The starting design is a 75-residue minibinder that lays two helices and their neighbouring loops against a GCN5-related N-acetyltransferase from Isoptericola. Every structure and binding outcome here comes from computation, not experiment.

Target: MTGFPDYDVVRDDANGRYEARVRGRGPDAGRVIGMLRFREADGVVVMPSTVTDPAFRGHGVAASLTRAALDDARAAGLRVRPDCWYVDEWIDAHPEYADLRASAGGA

Starting binder: GEEELDEESKKILRSWRKEIKRYLRLAKKSSGKERRKYIRLAKKAFKEFVRSMEYFKSKEVARLKKELREEIEAQ

The predicted pose of the binder on its target:
């Protein structure tokens, strides 16, 4: 049984977001089914929103976007300000990412 | 407006609208317990939509929120 399509997480710098794009053939091929927005400034990545296409919920799309964005931030030596509730809760639930948090209100 | 949505973002908005309207259409075709179920699903989907769009500053998002809220309340 293969109900959920394969997808890639790709970074789109022109639009400042990560996208989950359906792979392969069929009516949904190439469709963007989730987004995680970001902007970078002064060593910090702000992540203000995450959205998943409701037809594709419940299969870890938001988690995949979040993991990719956080892994990239770590590799780039950036701290993260998770203004989005999803990413904020993700970091709380995954202690291996806790060190990425930028200080809230800290200068 | 303040933020013009690109085509991929618009497609996701249309998908949210489509799902919520599908539940409302099913509610109209149903009665009793089944109708109440579809209204509940529409309301749940709407709450998720609103939360997902919390940080979007777009007239298009605001207009869609208003449209869907009114349609749900009319049930």
């Amino acid at each position: 049984m293969t109900g959920f399509p394969d997808y890639d997480v790709v970074r789109d710098d022109a639009n400042g977001r990560y996208e989950a794009r359906v792979r392969g053939r069929g009516p949904d091929a190439g469709r963007v089914i989730g987004m995680l927005r970001f902007r970078e400034a002064d060593g910090v990545v702000v992540m203000p929103s995450t959205v998943t296409d409701p037809a594709f919920r419940g299969h870890g799309v938001a988690a995949s976007l979040t993991r990719a964005a956080l892994d990239d931030a770590r590799a780039a030596g950036l701290r993260v300000r998770p203004d989005c509730w999803y990413v904020d809760e993700w970091i709380d639930a995954h202690p291996e990412y806790a060190d990425l948090r930028a200080s809230a209100g800290g200068a | 407006g303040e933020e013009e949505l690109d085509e991929e973002s618009k497609k996701i908005l249309r998908s949210w609208r489509k799902e919520i309207k599908r539940y409302l259409r099913l509610a109209k075709k149903s009665s009793g317990k089944e109708r109440r179920k579809y209204i509940r699903l529409a309301k749940k989907a709407f709450k998720e939509f609103v939360r997902s769009m919390e940080y979007f500053k777009s007239k298009e998002v605001a207009r869609l929120k208003k449209e869907l809220r009114e349609e749900i309340e009319a049930q």

The binder's E3 and D6 form salt bridges with target R37 and R17. Along helix 1, E8 and I12 rest on the target's strands around M35, S15 hydrogen-bonds to target D53, and W16 lies against target P54 and R57. Binder E19 and E48 both pair with R57. Further on, the binder's R51 meets target W85, M53 meets V51, Y55 meets P48, D83 and C84, and F56 meets R37 and S49.

Substitutions always refer to the binder, and each variant is compared with the incumbent, the best design so far.

## Variant 1: E48K

After E48K, is the binder predicted to attach better than before? No, about as before. In helix 2, a salt bridge to target R57 gives way to a lysine lying against that arginine, positive beside positive. Tolerating a charge reversal suggests that this bridge contributes little. The starting design stays.

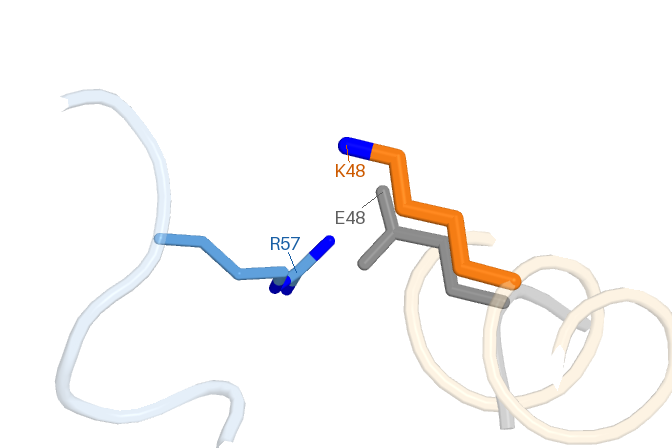
E48K beside target R57, with the old side chain gray, the new one orange and target residues blue. The close-ups each come from a single predicted structure, whose polar contacts are dashed; the description keeps to bonds found in a majority of the models.

## Variant 2: E19L+R51Y

Does E19L+R51Y gain or lose predicted affinity? Neither; it is conserved. Leucine trades helix 1's salt bridge with target R57 for nonpolar contact with P54, while tyrosine loses the arginine's hold on target W85. Either the changes offset each other or neither matters much, and neither is kept.

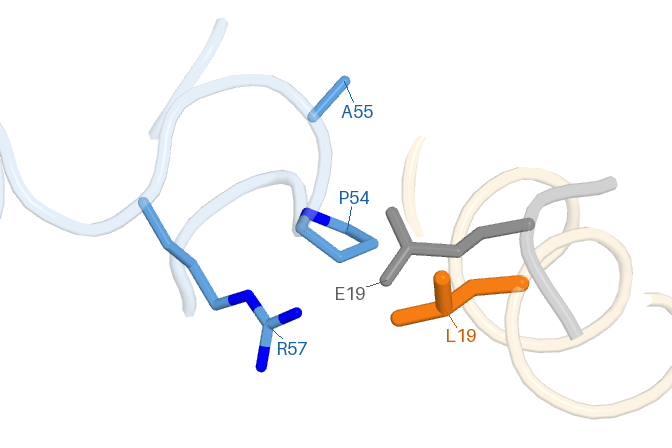
E19L near target P54, A55 and R57.

## Variant 3: D6S+R51G

What's the computed verdict on D6S+R51G? Unfavorable: much weaker binding, with no reliable placement on the target. Serine removes the charge that paired with target R17. Glycine removes the side chain that lay on target W85 and may also loosen helix 2. Their effects cannot be separated here.

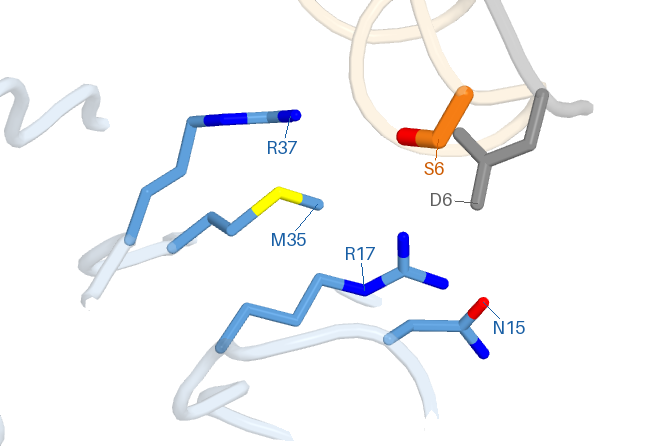
D6S near target N15, R17, M35 and R37.

## Variant 4: E8I+E19D+F56V

Would the modelled binder bind better or worse after E8I+E19D+F56V? Far worse, apparently. The original residues touched target V32 and M35, R57, and R37 and S49, respectively. The variant cannot be positioned with confidence, so its new contacts are unknown and no single substitution can be blamed.

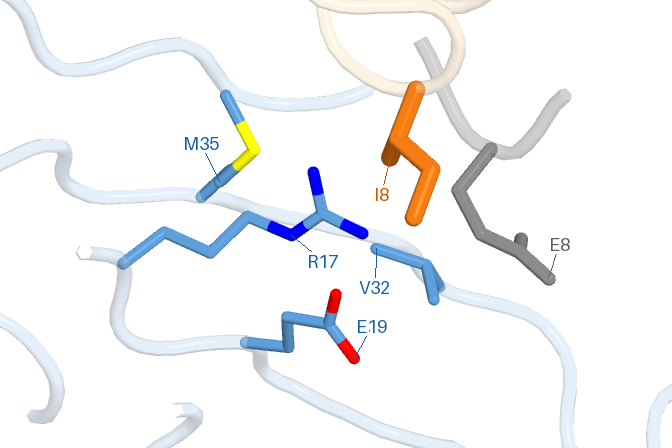
E8I near target R17, E19, V32 and M35.

## Variant 5: D6W

Does D6W improve predicted attachment? No, the binder attaches far less well. Tryptophan finds no lasting partner where aspartate paired with target R17. Binder L5 now touches R17, but binder E3 loses its bridge to target R37. This lone substitution suggests that the small acid anchors the N-terminal loop.

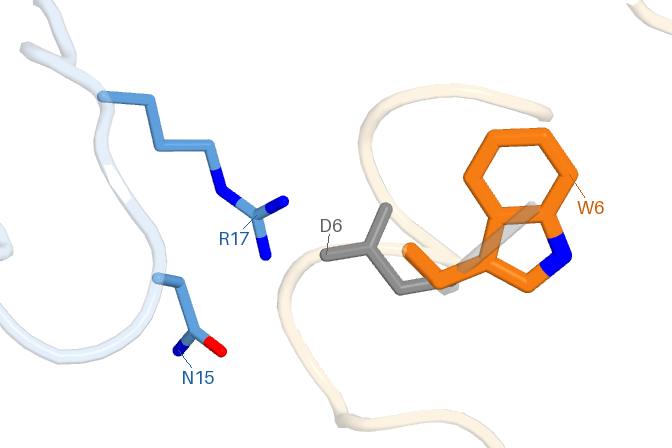
D6W near target N15 and R17.

## Variant 6: E8S

Is E8S expected to gain or lose affinity? It gains affinity. Serine keeps helix 1's contact with target V32 and gives up M35. Binder K11 and Y55 pick up target R31 and S49, respectively, while binder W16 leaves R57. A shorter side chain may let the helix settle better against the target. E8S is carried forward.

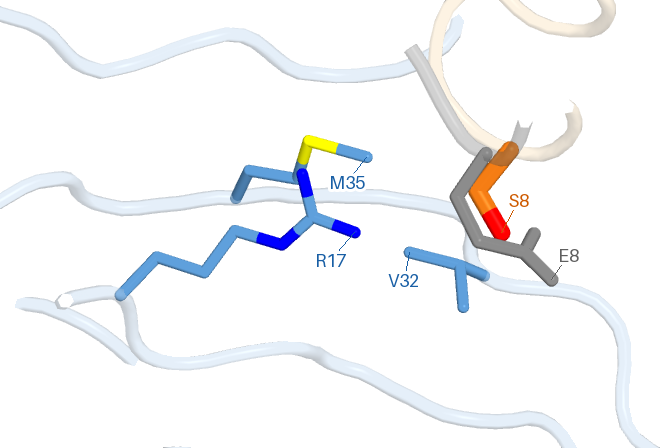
E8S near target R17, V32 and M35.

## Variant 7: K11Q+M53T+Y55N

How does the prediction come out for K11Q+M53T+Y55N? Favorable: stronger binding. Glutamine keeps the contact with target R31 without bringing a positive charge to it. Threonine gives up only a glancing touch on target V51. Asparagine, in the loop after helix 2, loses tyrosine's contact with target S49 but stays against P48 and hydrogen-bonds to its backbone.

Binder S9 and W16 also gain hydrogen bonds, to target R17 and the T52 backbone, although binder D6 now sits near the like-charged target E19. The added bonds may explain the gain, but the credit belongs to the group. All three substitutions join the incumbent.

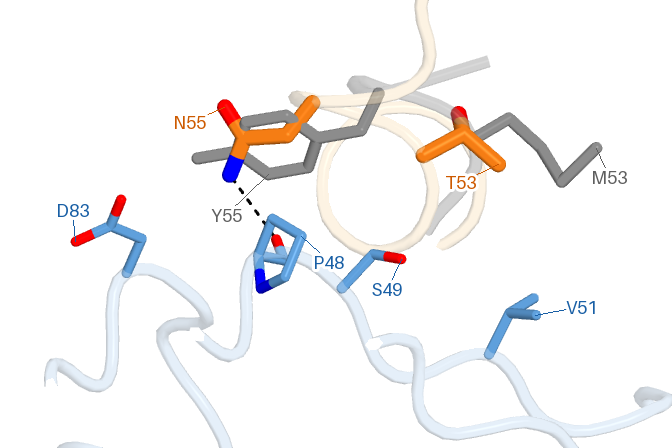
Y55N and M53T near target P48, S49, V51 and D83.

## Variant 8: E19Y

Would predicted binding be better or worse after E19Y? Neither, it should be similar. Tyrosine keeps the contact with target P54 and replaces the salt bridge to R57 with packing and a hydrogen bond. As the earlier leucine hinted, this position seems not to need a negative charge. The incumbent stays.

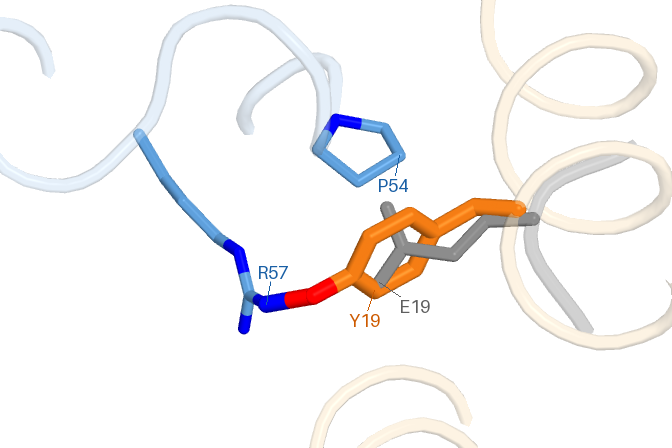
E19Y beside target P54 and R57.

## Variant 9: I12D+S15Y+E48Y

Does the modelled binder attach better after I12D+S15Y+E48Y? No, far less well, and no dependable arrangement emerges. Binder I12 lay on target G34, M35 and D53, S15 hydrogen-bonded to R31 and D53, and E48 paired with R57. An acid beside target D53 and a bulky ring in serine's place are both plausible causes, though neither is tested alone.

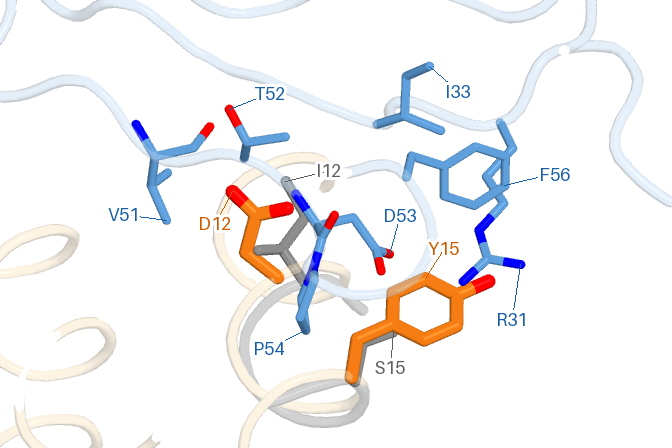
I12D and S15Y, laid onto the earlier design's pose, near target R31, I33, V51, D53 and P54.

## Variant 10: Q11L+E19R+F56L

Does Q11L+E19R+F56L gain or lose computed affinity? It loses a great deal, and its position on the target becomes uncertain. Leucines replace the glutamine on target R31 and the ring spanning target R37, S49 and V51. Arginine brings a positive charge to the position that paired with target R57. Repulsion there is possible, but all three substitutions remain suspects.

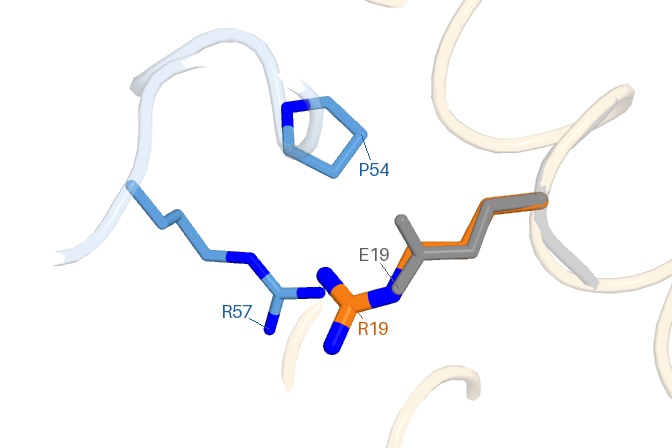
E19R, laid onto the earlier design's pose, near target P54 and R57.

## Variant 11: E48Q

What's the predicted verdict on E48Q? Indifferent: no real change. The neutral amide hydrogen-bonds to target R57 in place of the salt bridge. Together with E48K, this suggests that charge matters little here. The incumbent keeps its glutamate.

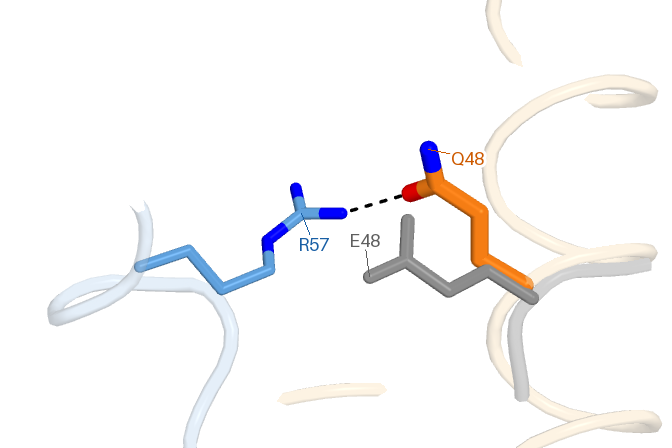
E48Q beside target R57.

## Variant 12: R51Y

Should the binder bind better or worse after R51Y? Neither, by prediction. Tyrosine still lies on target W85 but cannot make the incumbent's salt bridge to E89, and binder W16 and E48 stop packing against target R57. Ring-to-ring contact may compensate, or the bridge may be worth little. Arginine stays.

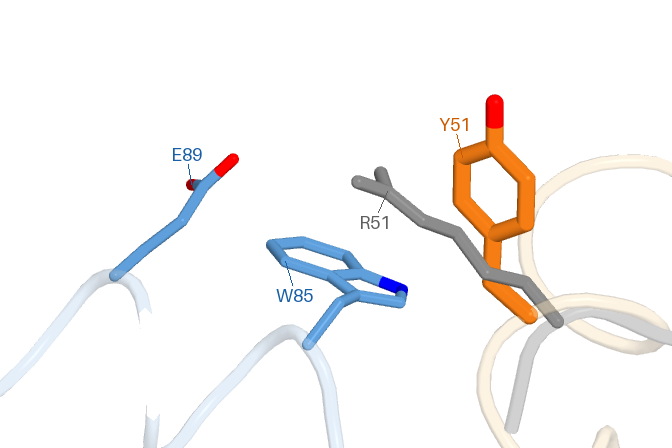
R51Y near target W85 and E89.

## Variant 13: S9D

Is attachment predicted to improve with S9D? No, it is about as before. Aspartate exchanges serine's hydrogen bond to target R17 for salt bridges with R17 and R37, and it touches M35. Meanwhile binder W16 and S52 lose contact with target R57 and V51. Those losses, or the cost of stripping water from charges, may cancel the gain. Serine stays.

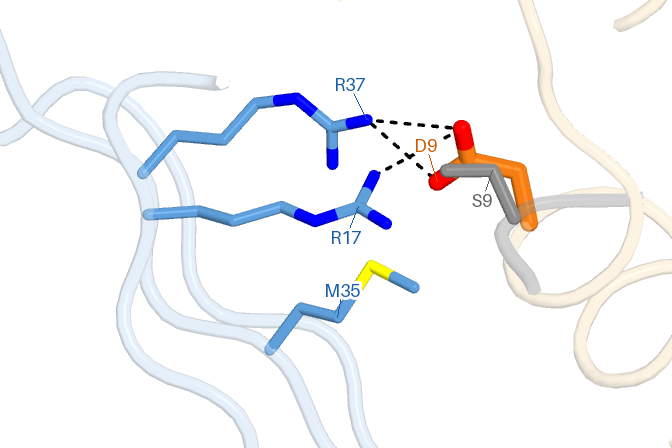
S9D near target R17, M35 and R37.

## Variant 14: D6E+I12V+S15T

Does D6E+I12V+S15T gain or lose affinity in the model? It loses heavily. The longer glutamate only grazes target R17. Valine keeps target M35 but trades G34 and D53 for V51, and threonine touches D53 and P54 without serine's hydrogen bonds. Binder Q11 also leaves target R31. Each substitution is conservative, so exact fit seems to matter for at least one.

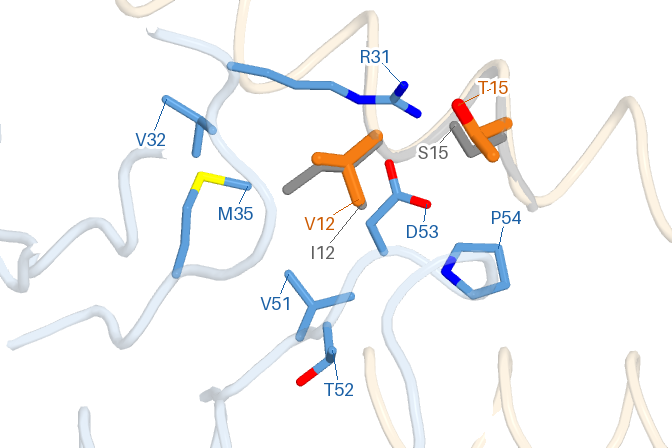
I12V and S15T near target R31, M35, V51, D53 and P54.

## Variant 15: E3R+I12L

What's the modelled verdict on E3R+I12L? Indifferent: binding hardly shifts. Arginine gives up the salt bridge with target R37 and finds no regular partner. Leucine keeps target M35 and D53 and swaps G34 for I33, though some packing on target R57 and S49 is lost elsewhere. A similarly sized hydrophobic residue seems acceptable at position 12. Neither substitution is kept.

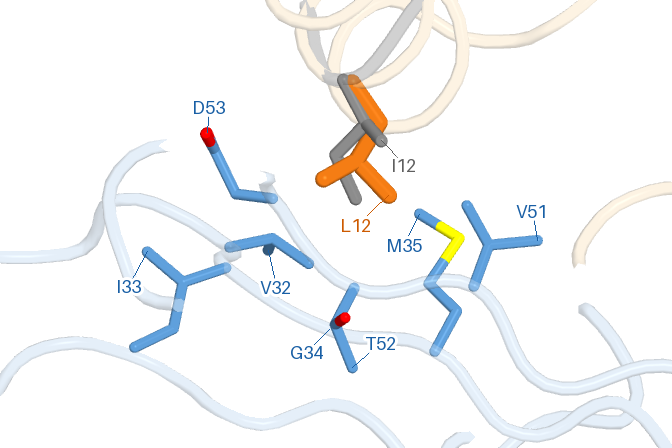
I12L near target I33, G34, M35 and D53.

## Variant 16: E3N+S9Q

Would E3N+S9Q make computed binding better or worse? Neither, it should be similar. Asparagine drops the bridge to target R37, and glutamine exchanges the hydrogen bond to target R17 for contact with M35. Both polar contacts appear dispensable, and the incumbent is unchanged.

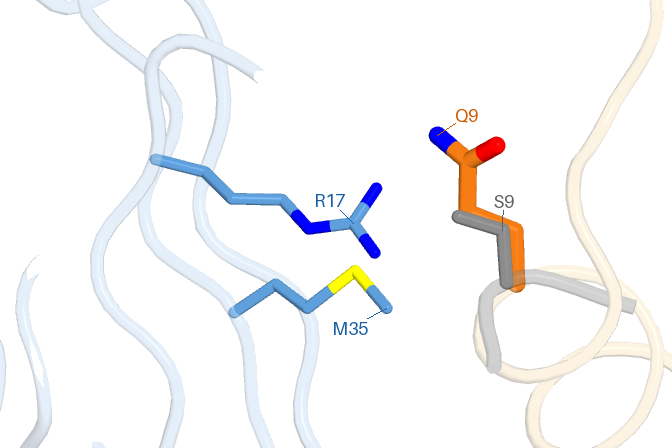
S9Q near target R17 and M35.

## Variant 17: E48D+R51Q+N55Y

Is the binder expected to attach better after E48D+R51Q+N55Y? No, it attaches less well. Aspartate still bridges to target R57, and glutamine keeps W85 but loses E89. The restored tyrosine touches target P48 without the backbone hydrogen bond. Binder W16 also loses its bond to target T52, and binder F56 leaves R37. Since positions 48 and 51 tolerate other single substitutions, N55Y is a likely but unproven contributor.

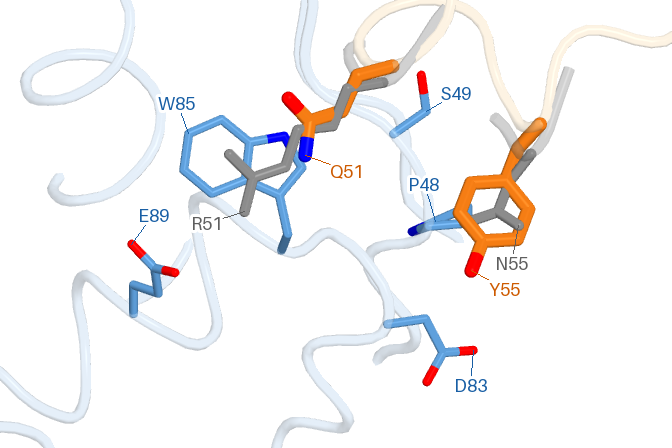
N55Y and R51Q near target P48, S49, D83, W85 and E89.

## Variant 18: S8D

Does S8D gain or lose predicted affinity? Neither; affinity is conserved. Aspartate stays on target V32 and forms a salt bridge with R21, but also approaches the target's negative E19. Because this short acid does as well as serine, the earlier E8S gain probably reflects length more than charge. Serine stays.

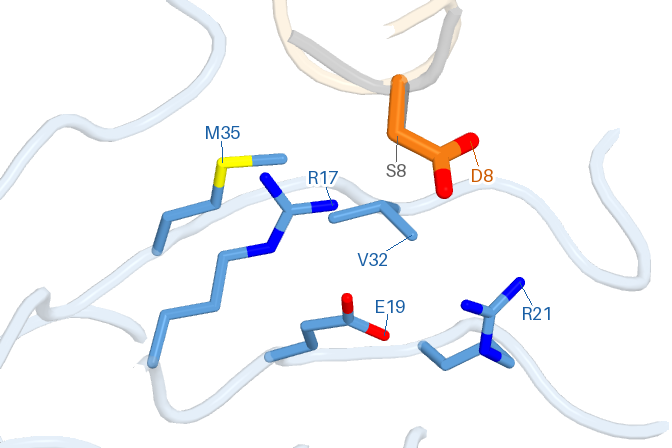
S8D near target R17, E19, R21, V32 and M35.

## Variant 19: E3M+F56I

What's the computed verdict on E3M+F56I? Favorable: stronger binding. Methionine lies against target R37 in place of the salt bridge, while isoleucine keeps only S49 of phenylalanine's three partners. Binder S9 gains a hydrogen bond to R37, binder D6 is no longer close to target E19, and binder W16 and E48 stop packing on R57. Rearrangement around R37 may help, but the contacts do not clearly explain the gain or assign it to either substitution. Both are kept.

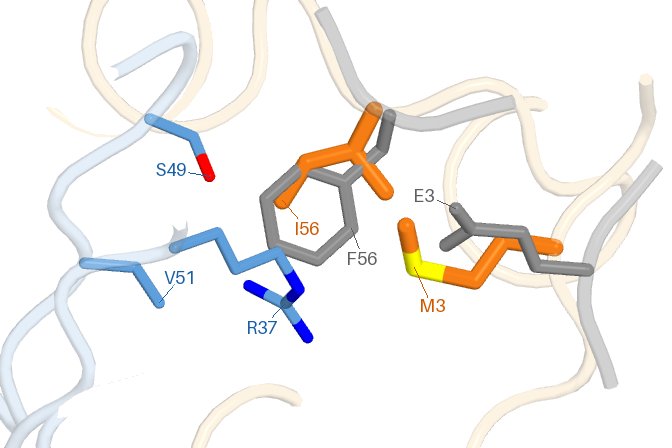
F56I and E3M near target R37, S49 and V51.

## The resulting design

The best design overall carries E3M+E8S+K11Q+M53T+Y55N+F56I. It is predicted to bind far better than the start, with a confidently modelled interface.

Final binder: GEMELDESSKQILRSWRKEIKRYLRLAKKSSGKERRKYIRLAKKAFKEFVRSTENIKSKEVARLKKELREEIEAQ

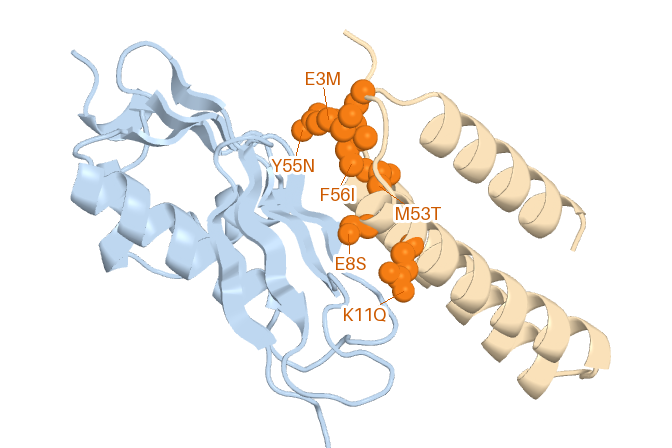
The final complex, with the target pale blue, the binder pale orange and side chains that differ from the start as orange spheres.

## What the target wants

The predictions favor aspartate at binder position 6, paired with target R17. Every variant replacing it fares far worse, although only tryptophan is tested alone. Along helix 1 they favor a short side chain at 8 against target V32, isoleucine or leucine at 12 against M35 and D53, and serine at 15 bonding to D53. Binder W16 meets target T52 and P54 but is never varied.

In the loop after helix 2, the predictions favor asparagine at 55, bonding to the backbone of target P48 and D83, and isoleucine at 56 against S49. These, like methionine at 3, glutamine at 11 and threonine at 53, are supported only in combination. Binder positions 9, 19, 48 and 51 accept varied chemistry, and extra salt bridges from 8 or 9 bring no predicted benefit.

The predictions argue against replacing D6, against a long acid at 8 and, less firmly, against charge or shrinkage at 12 and extra bulk at 15. Aspartate or arginine at 19 and valine or leucine at 56 also deserve caution, since they appear only in combinations predicted to bind far worse.